Changing a minibinder against the ribonuclease P protein component

The target was the ribonuclease P protein component from Eubacteriales, with this sequence: MKFTTSLKKNHEFKRVYTRGKSVASSHVVLYCLKNGYNANRLGITVGSKVGNAVIRNRVRRRLKEIYRISEDMFSKGWDLVLVSRVRAGEADFKEIRSDFLQVAAKLGLVKQPGLKKEC

The binder started out as follows: MKLSKKIAEKFLEKLLKEPDLDESADEIKRTIYREVKSAYKKGGKKAALKMINYFAKNHSHEAHGILMGLMLDDPEVEDPDFQ

Predicted starting complex, target first:
Amino acid sequence: MKFTTSLKKNHEFKRVYTRGKSVASSHVVLYCLKNGYNANRLGITVGSKVGNAVIRNRVRRRLKEIYRISEDMFSKGWDLVLVSRVRAGEADFKEIRSDFLQVAAKLGLVKQPGLKKEC
Amino acid sequence: MKLSKKIAEKFLEKLLKEPDLDESADEIKRTIYREVKSAYKKGGKKAALKMINYFAKNHSHEAHGILMGLMLDDPEVEDPDFQ
């Protein structure tokens, strides 16, 4: 990743969850909160109802990859938490990626010339 | 989002111990904190739980975020269904 590091500590996740804006789709929910840095931080949550450890690890890797390939499109300065919904365990990669891009755009996280960020 | 009575009570317990959110936080989440606490002061636990269920139905993503954040290390909350 070029300008994104991991959220690691519970208090970092807590701030984003309790304070941040969010948009949901069929496969994912994305939370965002301004962080005041010239960088992003990403946390990924995959719940136990998504599947067993093998399934959850696969979904986590897919979510991380989806963000990684999209990173250049993102505005800087955001703490992000990306949450899988249960349906993500059986979804195609492209379906999850499509949902991710949709929710990111709705939150104003995708940079565009001349447009202001919403989240 | 549907909350079991047990989860809703734990949500309320944790929320009451937290300070209200400042202006840098999402406005709907700030409103949830204020209105649930106000309901508790006016009508106790029963009124507060009704307010929590109202927000869970009408602002489910915001309510779910607060629940997740307040209960990060509670295994019963780890996998809430967003519908």

Nothing here was measured; every structure and every effect on binding was predicted.

Our first step changed the binder's D to Y at position 26 and I to E at position 66. Predicted affinity decreased sharply. In its loop, D26 had shared a backbone hydrogen bond with target R19 and rested against target K21, while I66, in helix 4, had only grazed the target. The variant could not be placed reliably, so neither change could be singled out.

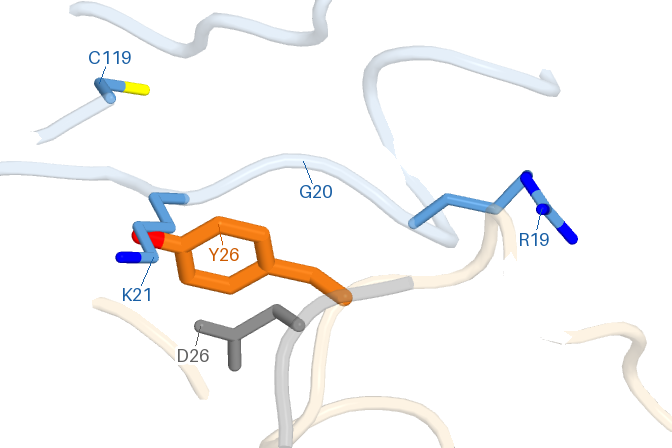
D to Y at position 26, overlaid on the earlier pose, with the old side chain gray, the new one orange, and target residues including R19, G20 and K21 blue. The close-ups each come from a single predicted structure, whose polar contacts are dashed; the discussion ignores those that don't recur across predictions.

Step two changed three loop residues: E to G at position 18, D to Y at position 22 and S to P at position 24. The modelled interface deteriorated greatly. Salt bridges to target K14 and R19 disappeared, as did a hydrogen bond to R19. The tyrosine lay against target R15 and R19, and binder D73 paired with target K14, but these apparently made poor substitutes.

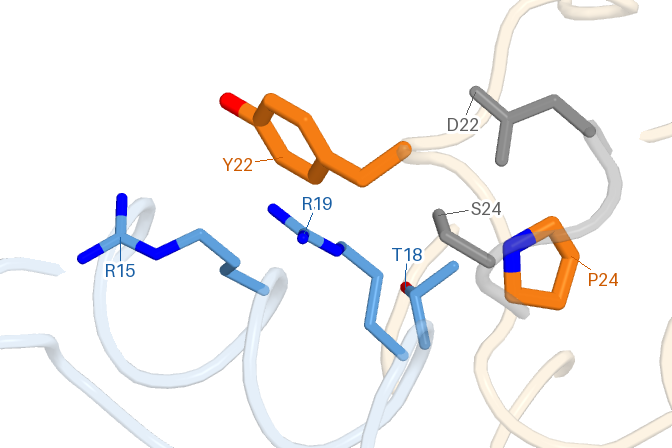
D to Y at position 22 and S to P at position 24, near target R15, T18 and R19.

Next came L to S at position 70 and L to F at position 72, computed to be strongly unfavorable. Serine gave up the leucine's packing on target T18, whereas phenylalanine still met target N10, F13, K14 and Y17. Binder Q83 also lost its backbone hydrogen bond to target R85. Reduced nonpolar contact may have contributed.

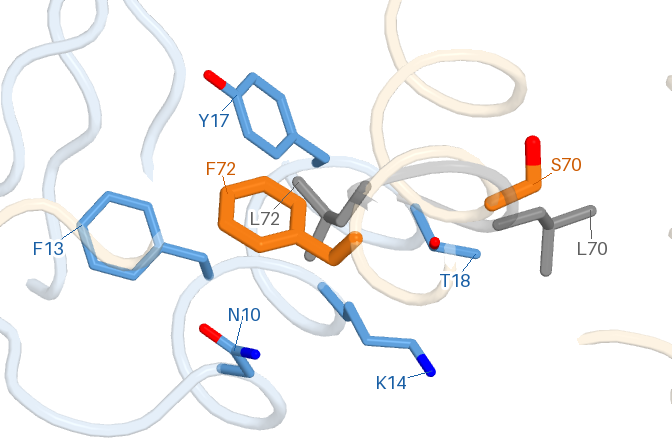
L to S at position 70 and L to F at position 72, with target F13, Y17 and T18.

In step four, A to Q at position 25 and K to H at position 29 were predicted to weaken binding severely. Both original residues had touched target R19, and the lysine had reached from helix 2 to hydrogen-bond with the backbone of target Y17 and G20. Histidine was perhaps too short for that, though no dependable structure emerged.

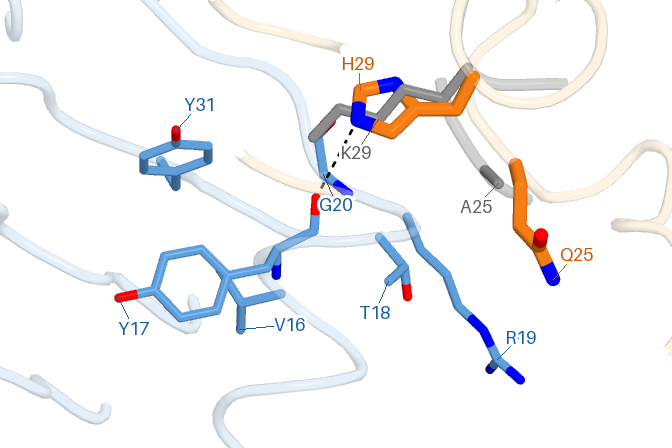
A to Q at position 25 and K to H at position 29, beside target Y17, R19 and G20.

Step five combined E to Y at position 18, I to W at position 66 and D to H at position 79. Predicted affinity fell steeply, and the binder's placement became uncertain. Two carboxylates were gone: one had paired with target K14, and the other had hydrogen-bonded to target S48 and K49. The bulky tryptophan may also have crowded the interface.

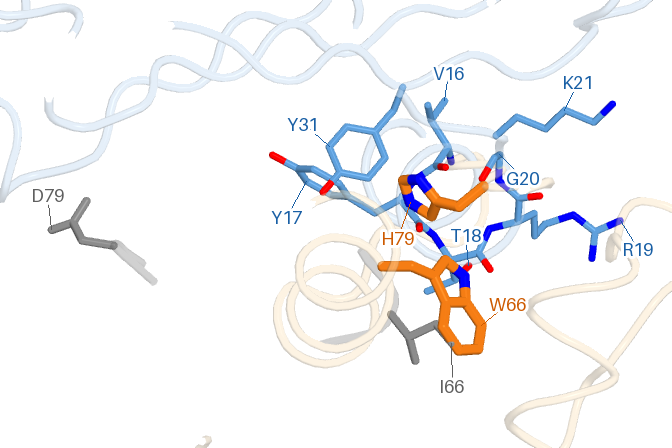
I to W at position 66 and D to H at position 79, overlaid on the earlier pose with target Y17, T18 and Y31.

With E to D at position 18, Y to F at position 33 and F to Y at position 82, the modelled interface deteriorated badly. Binder F82 had nestled among target V29, Y31, V83 and R85, where an added hydroxyl might fit poorly. Without a trustworthy pose, the cost of such conservative changes remained unexplained.

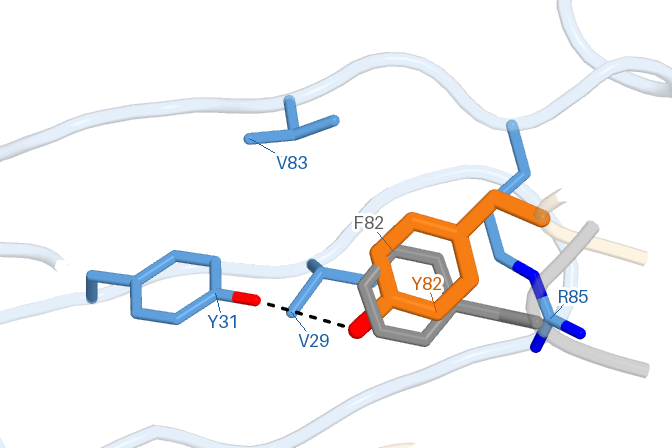
F to Y at position 82, among target V29, Y31, V83 and R85.

Step seven, E to Q at position 18 and D to Q at position 22, was computed to be unfavorable. Neutral amides could not keep the salt bridges to target K14 and R19, and binder S24, A25 and D26 let go of that arginine too. Binder D73 picked up target K14, suggesting that the losses around R19 mattered more.

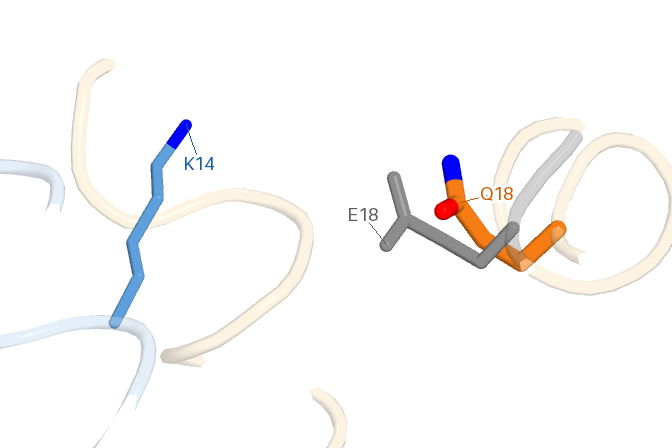
E to Q at position 18, with target K14.

Then came D to H at position 26, Y to V at position 33 and F to A at position 82. Predicted affinity decreased greatly. Alanine traded the phenylalanine's broad packing for a backbone hydrogen bond with target V86. Target R19 lost both its backbone bond to binder position 26 and its salt bridge to binder D22, so either region could have been responsible.

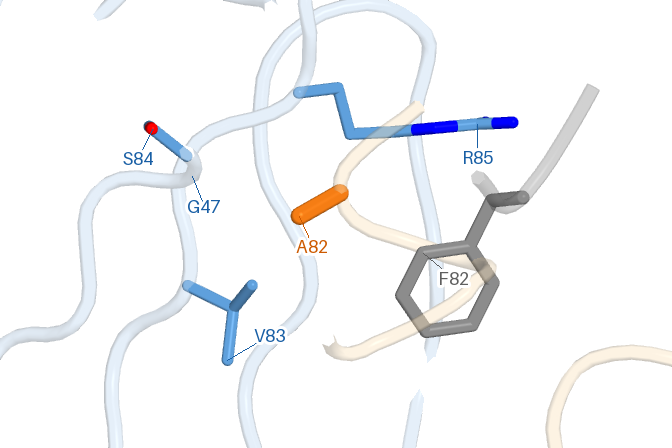
F to A at position 82, near target V83, S84 and R85.

Step nine changed D to E at position 81 and F to I at position 82, leaving predicted affinity about the same. The glutamate merely brushed target K49, and of the phenylalanine's partners, isoleucine kept only target V29. The aromatic ring therefore seemed dispensable, at least in this pairing. The starting design remained the incumbent, the best so far.

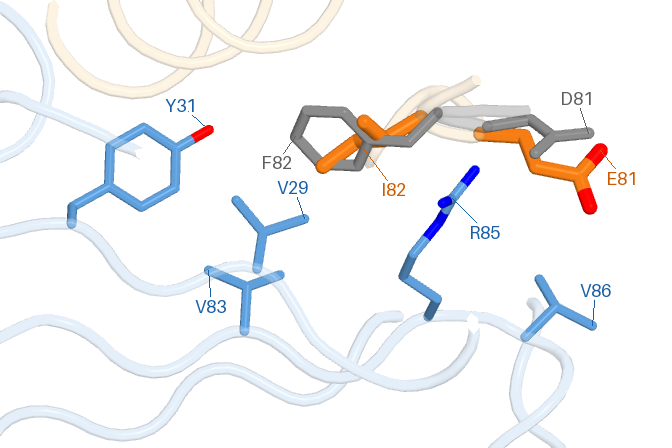
D to E at position 81 and F to I at position 82, with target V29, Y31 and R85.

In step ten, F to L at position 11 and I to L at position 52 were predicted to strengthen binding, and both were carried forward. These positions, in helices 1 and 3, had no lasting target contact before or after, and binder H61 ceased packing against target A24. The contacts did not explain the gain; better internal packing was one possibility.

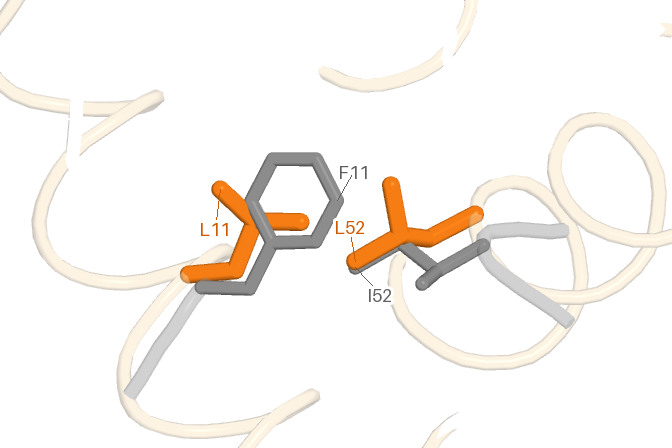
F to L at position 11 and I to L at position 52, with no target residue nearby.

The new incumbent then received R to Q at position 34, S to P at position 60 and H to Q at position 61. The modelled interface improved, and all three stayed. Only position 61, in helix 4, reached the target, its light touch on S22 and A24 extending to V23. So small a difference left the cause unclear.

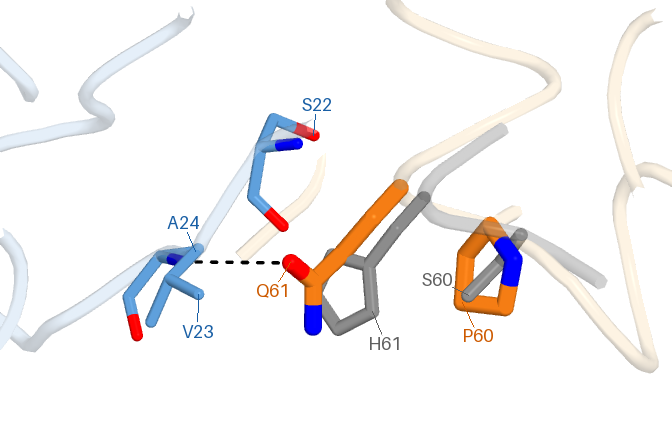
S to P at position 60 and H to Q at position 61, near target S22, V23 and A24.

Step twelve paired E to D at position 18 with A to E at position 25, and predicted affinity dropped sharply. The shorter acid kept its salt bridge to target K14. Around target R19, however, the loop switched partners: binder E25 took over the backbone bond from D26, and binder E23 the salt bridge from D22. That rearrangement may have been costly.

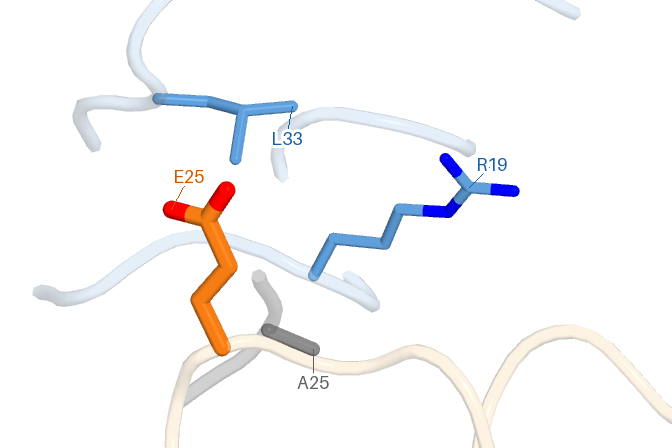
A to E at position 25, with target R19 and L33.

Changing S to W at position 24 and A to D at position 25 was computed to be highly unfavorable. The aspartate formed a salt bridge with target R19, but binder D22 lost its own, and tryptophan offered nothing for the serine's hydrogen bond. Simply putting an acid near this arginine was apparently not enough.

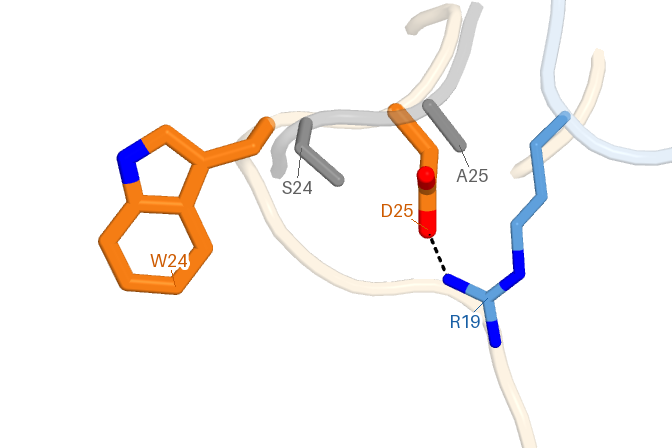
S to W at position 24 and A to D at position 25, beside target R19.

Step fourteen brought L to M at position 21, D to E at position 22 and S to N at position 24. The modelled interface deteriorated. Methionine packed more fully against target T18 and R19, but positions 22 and 24 lost their polar links to the arginine. Since glutamate preserved the charge, side-chain geometry probably mattered too.

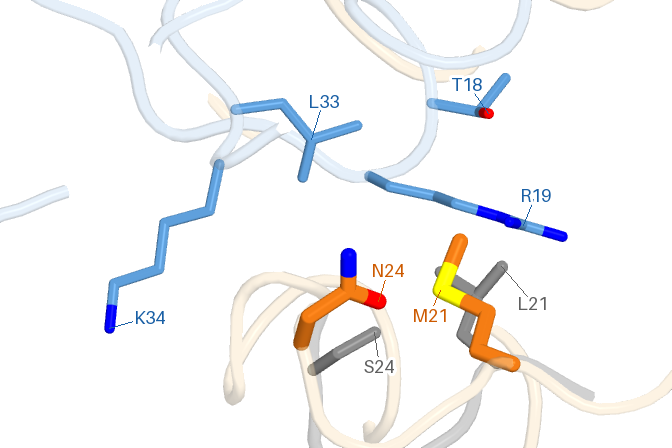
L to M at position 21 and S to N at position 24, with target T18, R19 and L33.

Next were H to S at position 64 and E to N at position 78. Predicted affinity increased, and this variant became the incumbent. Position 64 still skimmed target Y31, while asparagine newly approached target G47 and S48. Nearby, binder P80 settled against target V83, and binder D81 gained a salt bridge to target R85 and a hydrogen bond to the backbone of V86. The benefit plausibly came indirectly, through a better-seated loop.

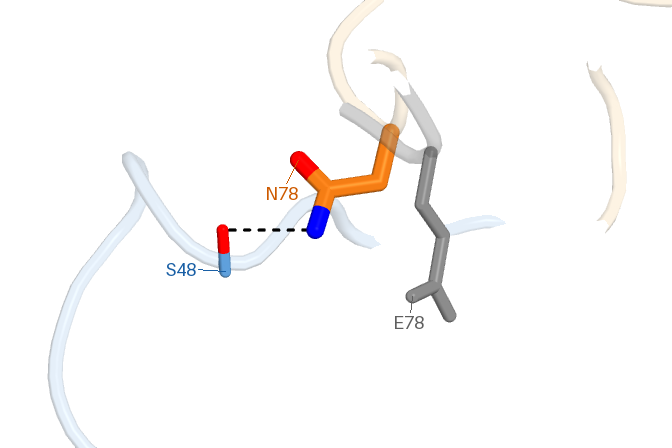
E to N at position 78, near target S48.

In step sixteen, S to L at position 24 and Y to W at position 33 were predicted to weaken binding greatly. Leucine's side chain could not hydrogen-bond to target R19 as serine's had. Tryptophan gained packing against target T18 as binder K29 lost it, perhaps merely displacing an existing contact.

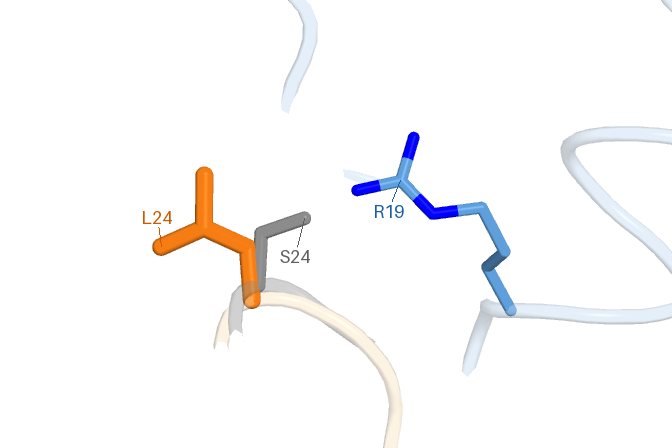
S to L at position 24, with target R19.

Step seventeen changed K to Q at position 29, G to V at position 65 and Q to D at position 83. The computed effect was very unfavorable, and no reliable complex emerged. Glutamine may have lacked the lysine's reach to the backbone of target Y17 and G20, while valine added bulk where glycine had grazed target Y17, T18 and Y31. Position 83 had held no persistent contact in the incumbent.

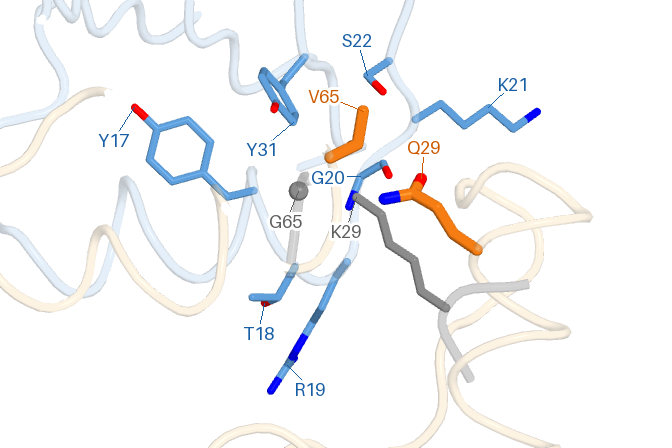
K to Q at position 29 and G to V at position 65, near target Y17, G20 and Y31.

The best design overall came from step fifteen and also carried the changes of steps ten and eleven. It had a confidently modelled interface and far higher predicted affinity than the start. Its sequence was: MKLSKKIAEKLLEKLLKEPDLDESADEIKRTIYQEVKSAYKKGGKKAALKMLNYFAKNHPQEASGILMGLMLDDPEVNDPDFQ

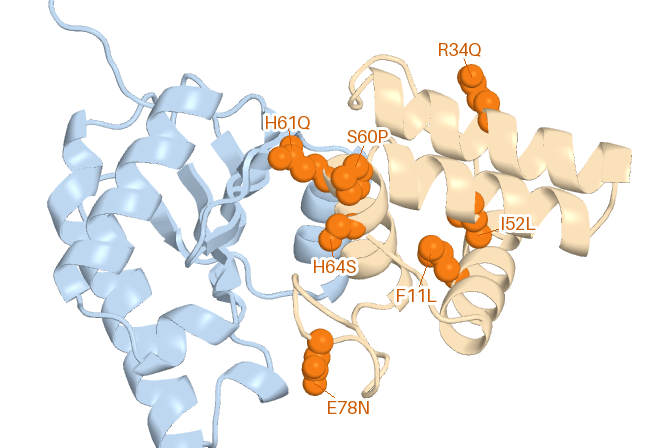
The whole final complex, with the target pale blue, the binder pale orange and the changed side chains as orange spheres.

So what did this target want? The predictions favored a loop fitted around target R19, with the binder's short acid D22, hydroxyl-bearing S24, small A25 and the backbone of D26. They favored an acid at binder position 18 for target K14, and a long lysine at position 29 for the target's backbone. Nonpolar binder residues M68, L70 and L72 covered the patch around target F13, Y17 and T18. Farther along, binder D79 met target K49, binder P80 lay on target V83 and S84, and binder D81 paired with target R85.

The predictions argued against reworking the loop around target R19, replacing binder K29, or adding bulk or charge at binder positions 65 and 66, although changes always came in groups and individual roles remained inferences. The computed gains all came from positions with little or no target contact, with the central polar contacts left intact.